Designing a minibinder for a DUF2291 domain-containing protein

The target is a DUF2291 domain-containing protein from Halotalea alkalilenta. Its binding site spans helices and loops, mixing aromatic and aliphatic surfaces with charged side chains.

Target sequence: MSTVTIKHAALLLLLVGSSGFTLVPRDEVAQAGASGQRATLDAGQLFGQNIVPYARAHAAPLTEVARAIDENFDAACQRYGRQASQAFPCSFWVHAQGSIESIDSGSRVGKAPLVDTGVEDKPVALLVGPVIPGTAVRDAFPELSYDDFGDQGAFARFSSALNDQVRAVIEARGPLEVGQQLSFNAVFSAWDGSDAAFELIPVEFDPPPATDGAAAP

Starting 94-residue minibinder: GKKKYILSIYRDPKAYKSGDIEVLAVMVEVMIRDEDGKPLLLLSFTFVADDDMTLEDLLNMTDEELEELFEKKVKKALKKAKISDDKTIVVEFV

Here is the predicted structure of the unmutated complex.
Amino acid sequence: MSTVTIKHAALLLLLVGSSGFTLVPRDEVAQAGASGQRATLDAGQLFGQNIVPYARAHAAPLTEVARAIDENFDAACQRYGRQASQAFPCSFWVHAQGSIESIDSGSRVGKAPLVDTGVEDKPVALLVGPVIPGTAVRDAFPELSYDDFGDQGAFARFSSALNDQVRAVIEARGPLEVGQQLSFNAVFSAWDGSDAAFELIPVEFDPPPATDGAAAP
Amino acid sequence: GKKKYILSIYRDPKAYKSGDIEVLAVMVEVMIRDEDGKPLLLLSFTFVADDDMTLEDLLNMTDEELEELFEKKVKKALKKAKISDDKTIVVEFV
């Protein structure tokens, strides 16, 4: 009886906003005599100060990641991705480019399919909001683990707060128009190579040129 | 023998502003756990109110339809994650 009522009520009647946290980076937690004390988490600060720079340092060209996934997903995940444990999908930081082919005129699912991406075997779309689905930003950042949160609700709310930062990046970019050429760092998650398209969550538009390990020709 | 799994479901309904309109979505994070509470699989779903599935449609779904929706999505995700043993599921809302 109560299980049926809980499923019905919980699924359909709750309009509850997520709560954020304040985060202190892991290397600072131990300094305060870390026997039982925990740092506070700030998703906006972490996103801007840690996650965006991490993406700059670790993003690989989408064309390379796509080819590697097509050849062997597990090897691509080991080389280009992050998988926190077998309970998680593999998440990939990528640098991508392309021109907007269309923009979904529906306000509910914000996708902008791209052309001239260099990816030959799958469509590529940029997620443009307002709804940013999934947990790829949280799951791709190695300093965020479920064990540190220990609470499913807190872990989920933190992912939602990071997606709010993605929305802020998209809004700051300004209006997007068909035909516009984009260059950006993004993230996506996958369980295997069978997805019909790459759907990219942007974290930074027009990033500075890579300086780390990505020697140009 | 078969093992029991715990399905811990967290729901995060959100309203987003897009220009002059408000978009309603429910983000659902599902954690499949073993009997000891250890996470085995983490899933994320997003349900967006639209022309095909409004918030009112979600409110009017029968309990049987809701169970089928989650069970189907969980089974598909378990298959993609190559976890094959899911015959008994106990649902826990968090």

All structures, and the effects of sequence changes inferred from them, are computed rather than measured. Each step mutates the binder and compares it with the parent, the best design so far.

Step 1. M31Y changes a second-strand methionine lying against target Y146 and Q152, and D63M a helical aspartate grazing target H8. Is this variant likely to gain or lose affinity? Prediction: likely neither. The pose shifts and M63 meets target L11, but Y31 keeps the same partners, so its ring seems to add little. The parent stays.

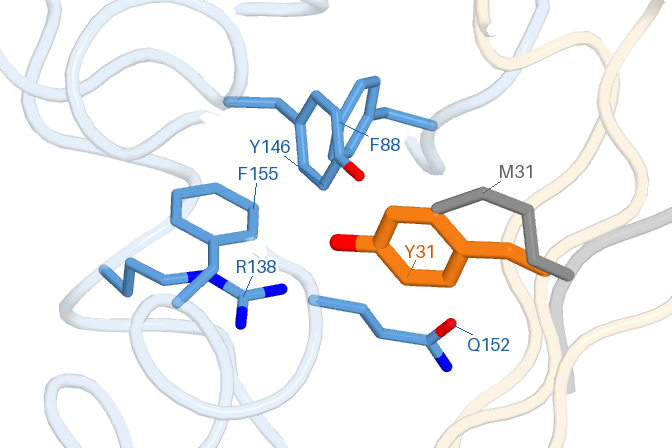
M31Y near target Y146 and Q152, with the old side chain gray, the new one orange and target residues blue. Throughout, dashed lines are the polar contacts of just the one model drawn; the text goes by what most predictions agree on, which may be fewer bonds.

Step 2. S8N replaces a first-strand serine whose backbone hydrogen-bonds to target Q152; A81S replaces a helical alanine without a steady partner. Is this bad news for binding? Prediction: neither good nor bad, so the parent stands. S81 finds no lasting contact, and N8 keeps the bond, which plausibly depends little on the side chain.

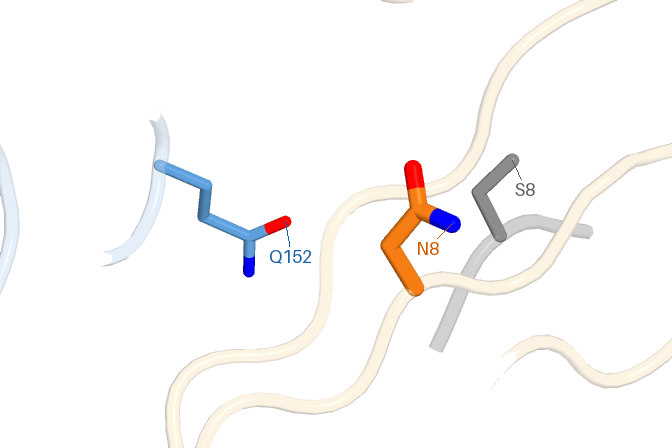
S8N beside target Q152.

Step 3. R11L alters a first-strand residue with no stable target contact, and D63W the aspartate near target H8. Should we prioritize this pair? Prediction: no particular reason; binding is about unchanged. Neither new residue engages the target. Binder K76 gains a salt bridge to target D192, perhaps offsetting contacts lost along the first strand. We keep the parent.

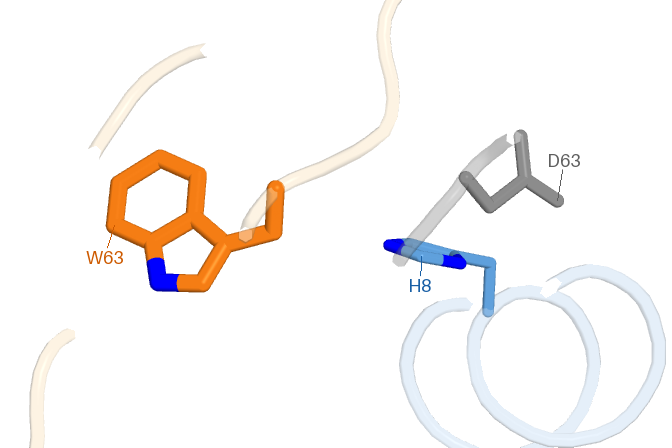
D63W and target H8, with the old binder superimposed on the new pose.

Step 4. P39I replaces a loop proline resting on target Y146, and V91I a fourth-strand valine with no steady contact. Does this improve binding? Prediction: yes, and the variant becomes the parent. I39 covers target A87 as well as Y146, and I91 reaches target L23. The added nonpolar contact may outweigh binder R33's lost hydrogen bond to Y146, though neither mutation can be credited alone.

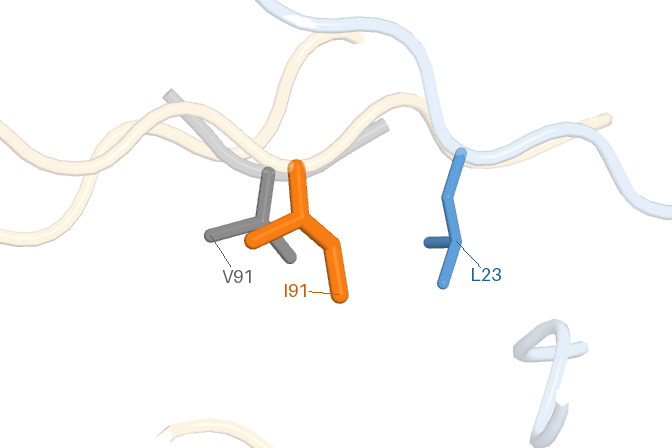
V91I and target L23, with the old binder superimposed on the new pose.

Step 5. I6N changes a first-strand isoleucine lacking a steady partner, and I89N a fourth-strand one brushing target F21, T22 and L23. What consequence does this have? Prediction: essentially none. N6 grazes target R26 and N89 loses touch, while binder S8 and R33 gain hydrogen bonds that may compensate. The parent remains.

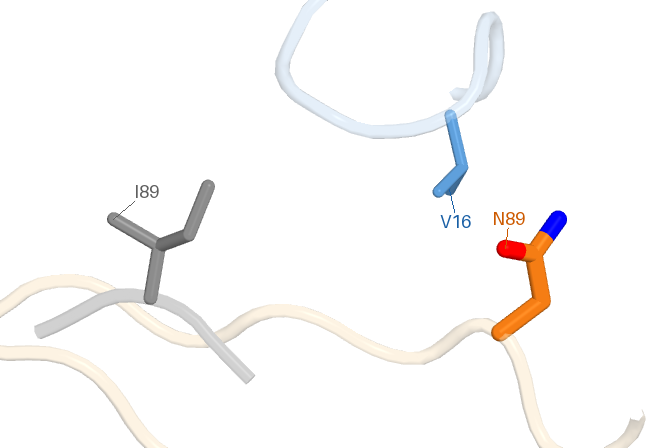
I89N and target V16, with the old binder superimposed on the new pose.

Step 6. L42A shortens a third-strand leucine that sits on target F88 and bonds backbone to backbone with target A87. E64S replaces a helical glutamate skimming target L12. Is the binder weaker? Prediction: no, binding holds, and the parent is retained. S64 has no steady partner, but A42 preserves both interactions, suggesting they do not require a large side chain.

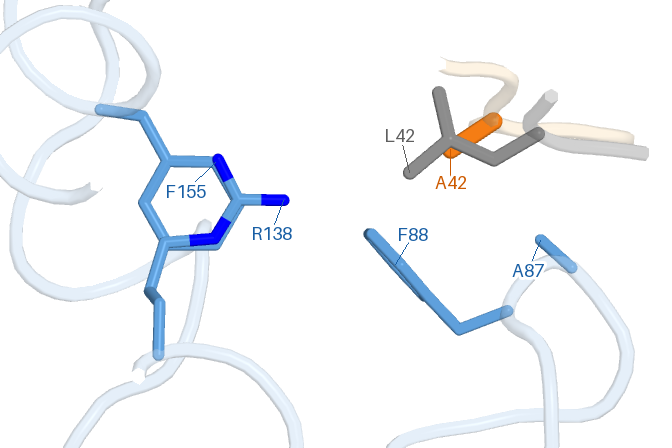
L42A near target A87, F88 and F155.

Step 7. K2W changes a loop lysine with no lasting contact. Y10N replaces a first-strand tyrosine that lies across target Q152, G153, A156 and R157 and hydrogen-bonds to R157. Is affinity likely to rise or fall? Prediction: likely to fall, so both are dropped. W2 finds no partner, and N10 only brushes the helix. Losing the broad ring and its hydroxyl is the probable cause, although Y10N is not tested alone.

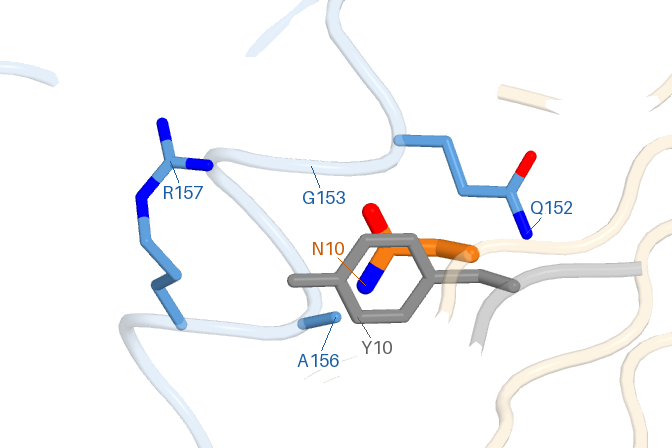
Y10N beside target Q152, G153, A156 and R157.

Step 8. E67A trims a helical glutamate lightly touching target L12 and L23, while E92Q neutralizes a fourth-strand salt bridge to target R26. Is that bad news? Prediction: neither bad nor good. A67 grazes target F21 and Q92 settles against target V29, so the salt bridge appears dispensable here. The parent carries on.

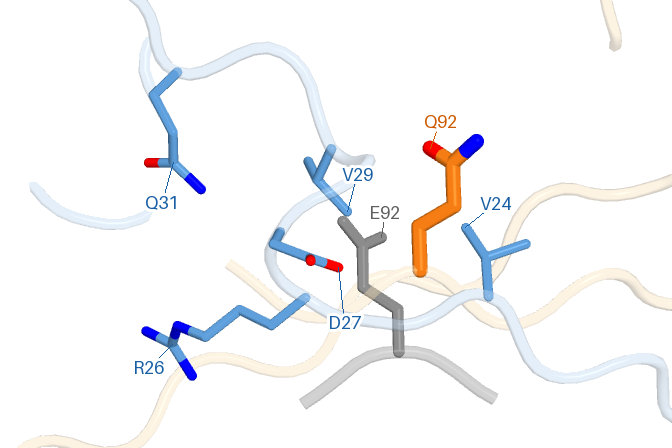
E92Q near target R26 and V29.

Step 9. V30L enlarges a second-strand valine brushing target Q152, and L42F the leucine at target A87 and F88. Does this variant deserve priority? Prediction: not particularly; binding stays level and the parent stays. L30 remains marginal. F42 keeps its contacts and adds target Y146 and F155, a reminder that more contact need not bring a predicted gain.

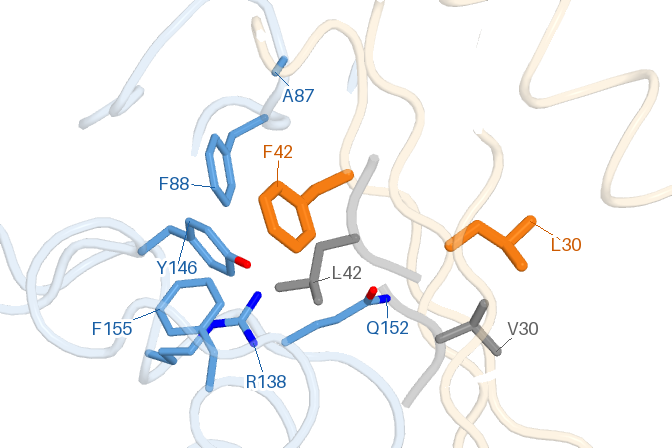
L42F and V30L near target F88, Y146, Q152 and F155.

Step 10. A25R and M27K put positive charges on the second strand, where alanine skims target V131 and methionine rests on target A156. Is this an improvement? Prediction: no, binding is neither better nor worse. R25 grazes target S160, while K27 hydrogen-bonds to target S159 and the G134 backbone. Lost packing against target V131 and P133 may cancel those bonds. Neither mutation is kept.

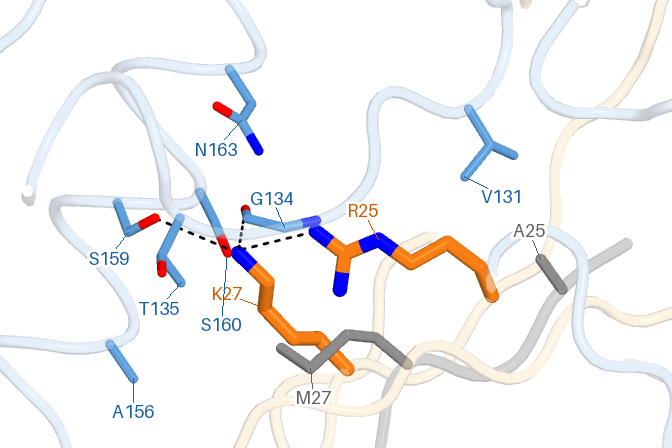
M27K and A25R near target V131, G134, S159 and S160.

Step 11. A25Y revisits the alanine near target V131. E29D shortens a second-strand glutamate that salt-bridges target R138, lies on target A156 and bonds through its backbone to target Q152. What happens to binding? Prediction: it becomes stronger, giving a new parent. Y25 packs against V131, and D29 gives up the salt bridge but retains the rest. Binder Y16 gains a hydrogen bond to target E171, while binder D12 loses one to target S160. An aromatic ring may suit nonpolar V131, but the two mutations' effects cannot be separated.

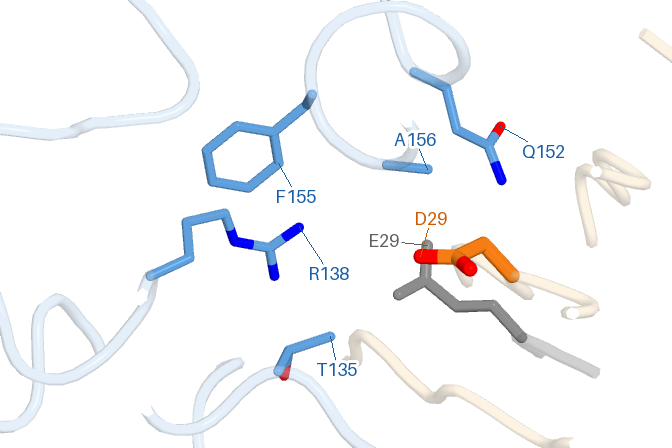
E29D near target R138, Q152 and A156.

Step 12. V23I extends a second-strand valine touching target R108 and V131; F93E charges a fourth-strand position without steady contact. Does this weaken the binder? Prediction: no, binding is much the same. I23 keeps R108 and trades V131 for target P130, apparently an even exchange, while E93 stays unengaged. The parent is unchanged.

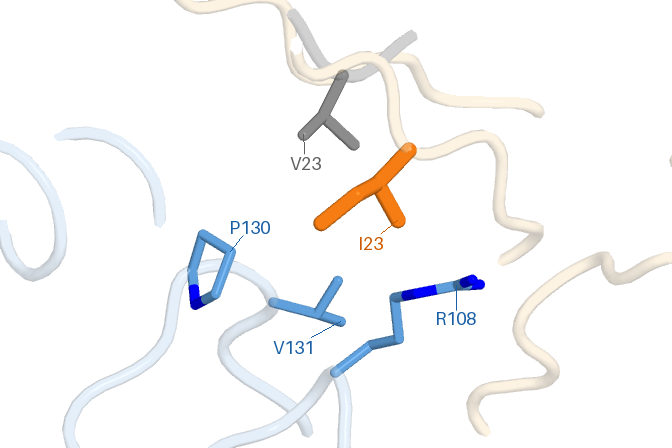
V23I beside target R108, P130 and V131.

Step 13. D12L replaces a first-strand aspartate now only skimming target R157 and S160, and L42M the leucine at target A87 and F88. Should we expect affinity to be gained or lost? Prediction: gained, and both mutations carry forward. L12 lies against R157, whose long side chain offers nonpolar surface. M42 keeps its partners and adds target F155. Phenylalanine also reached F155 without benefit, so any gain from position 42 may reflect methionine's flexible fit; L12 could equally be responsible.

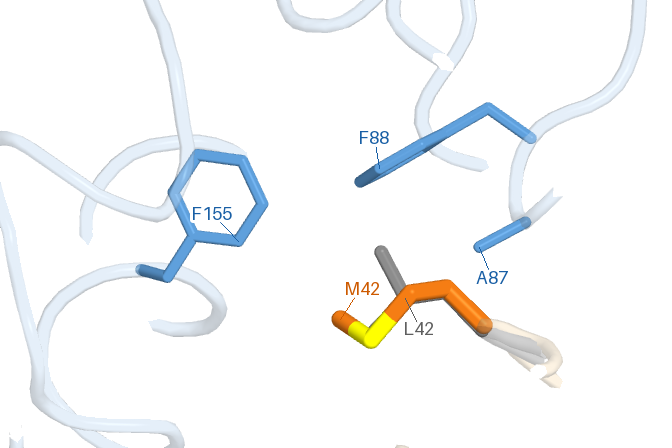
L42M near target A87, F88 and F155.

Step 14. L40R changes a third-strand leucine brushing target Q86 and A87, and F93E a phenylalanine now grazing target R26. Is this bad news for binding? Prediction: yes, and the parent stands. R40 scarcely meets A87, E93 has no stable partner, and binder K80 loses its salt bridge to target D195. F93E was tolerated in step 12, casting suspicion on L40R, but the parent differed and the local contacts explain little.

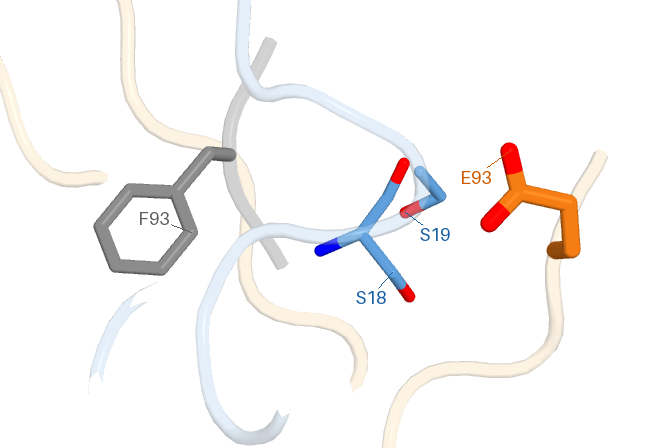
F93E and target S18 and S19, with the old binder superimposed on the new pose.

Step 15. K14L removes a first-strand lysine that hydrogen-bonds to target S160 and salt-bridges target D164; M53L alters a loop methionine skimming target H8 and L11. Should we prioritize them? Prediction: no, binding falls, and we discard both. L53 loses touch, L14 merely brushes S160, and binder Y10, Y16 and D29 also shed contacts. Leucine cannot replace lysine's polar interactions, which probably matters, though M53L may contribute.

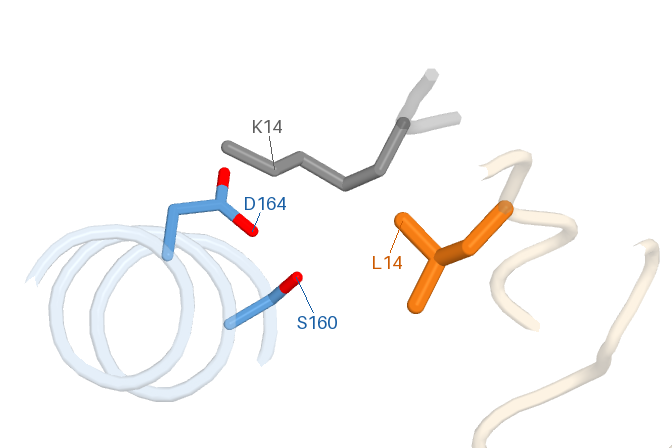
K14L beside target S160 and D164.

The best design comes from step 13 and carries D12L, A25Y, E29D, P39I, L42M and V91I. It is predicted to bind far better than the start, with a confidently modelled interface.

Final sequence: GKKKYILSIYRLPKAYKSGDIEVLYVMVDVMIRDEDGKILLMLSFTFVADDDMTLEDLLNMTDEELEELFEKKVKKALKKAKISDDKTIVIEFV

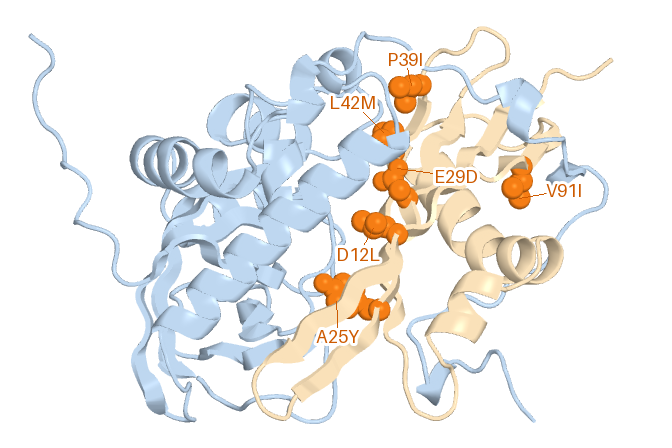
The final complex, with the target pale blue, the binder pale orange and side chains differing from the start as orange spheres.

What does this target want? Mutations come in pairs and the pose shifts at every step, so individual preferences are inferences. Along the target's helix from Q152 to E171, the predictions favor tyrosine at binder position 10, leucine at 12 against R157, and lysine at 14 opposite D164. Binder Y16 reaches target E171, while binder S8 and D29 hydrogen-bond to target Q152.

Elsewhere they favor nonpolar packing: binder Y25 on target V131, I39 on target Y146, M42 on target F88 and F155, and I91 on target L23. Backbone hydrogen bonds join binder positions 42, 89 and 91 to target A87, T22 and V24, respectively, and binder K80 pairs with target D192 and D195.

The predictions argue against shrinking binder Y10, removing the charge of binder K14 and, less certainly, placing arginine at position 40. Extra bulk at 31 or 63 brings no predicted benefit in the pairs tried.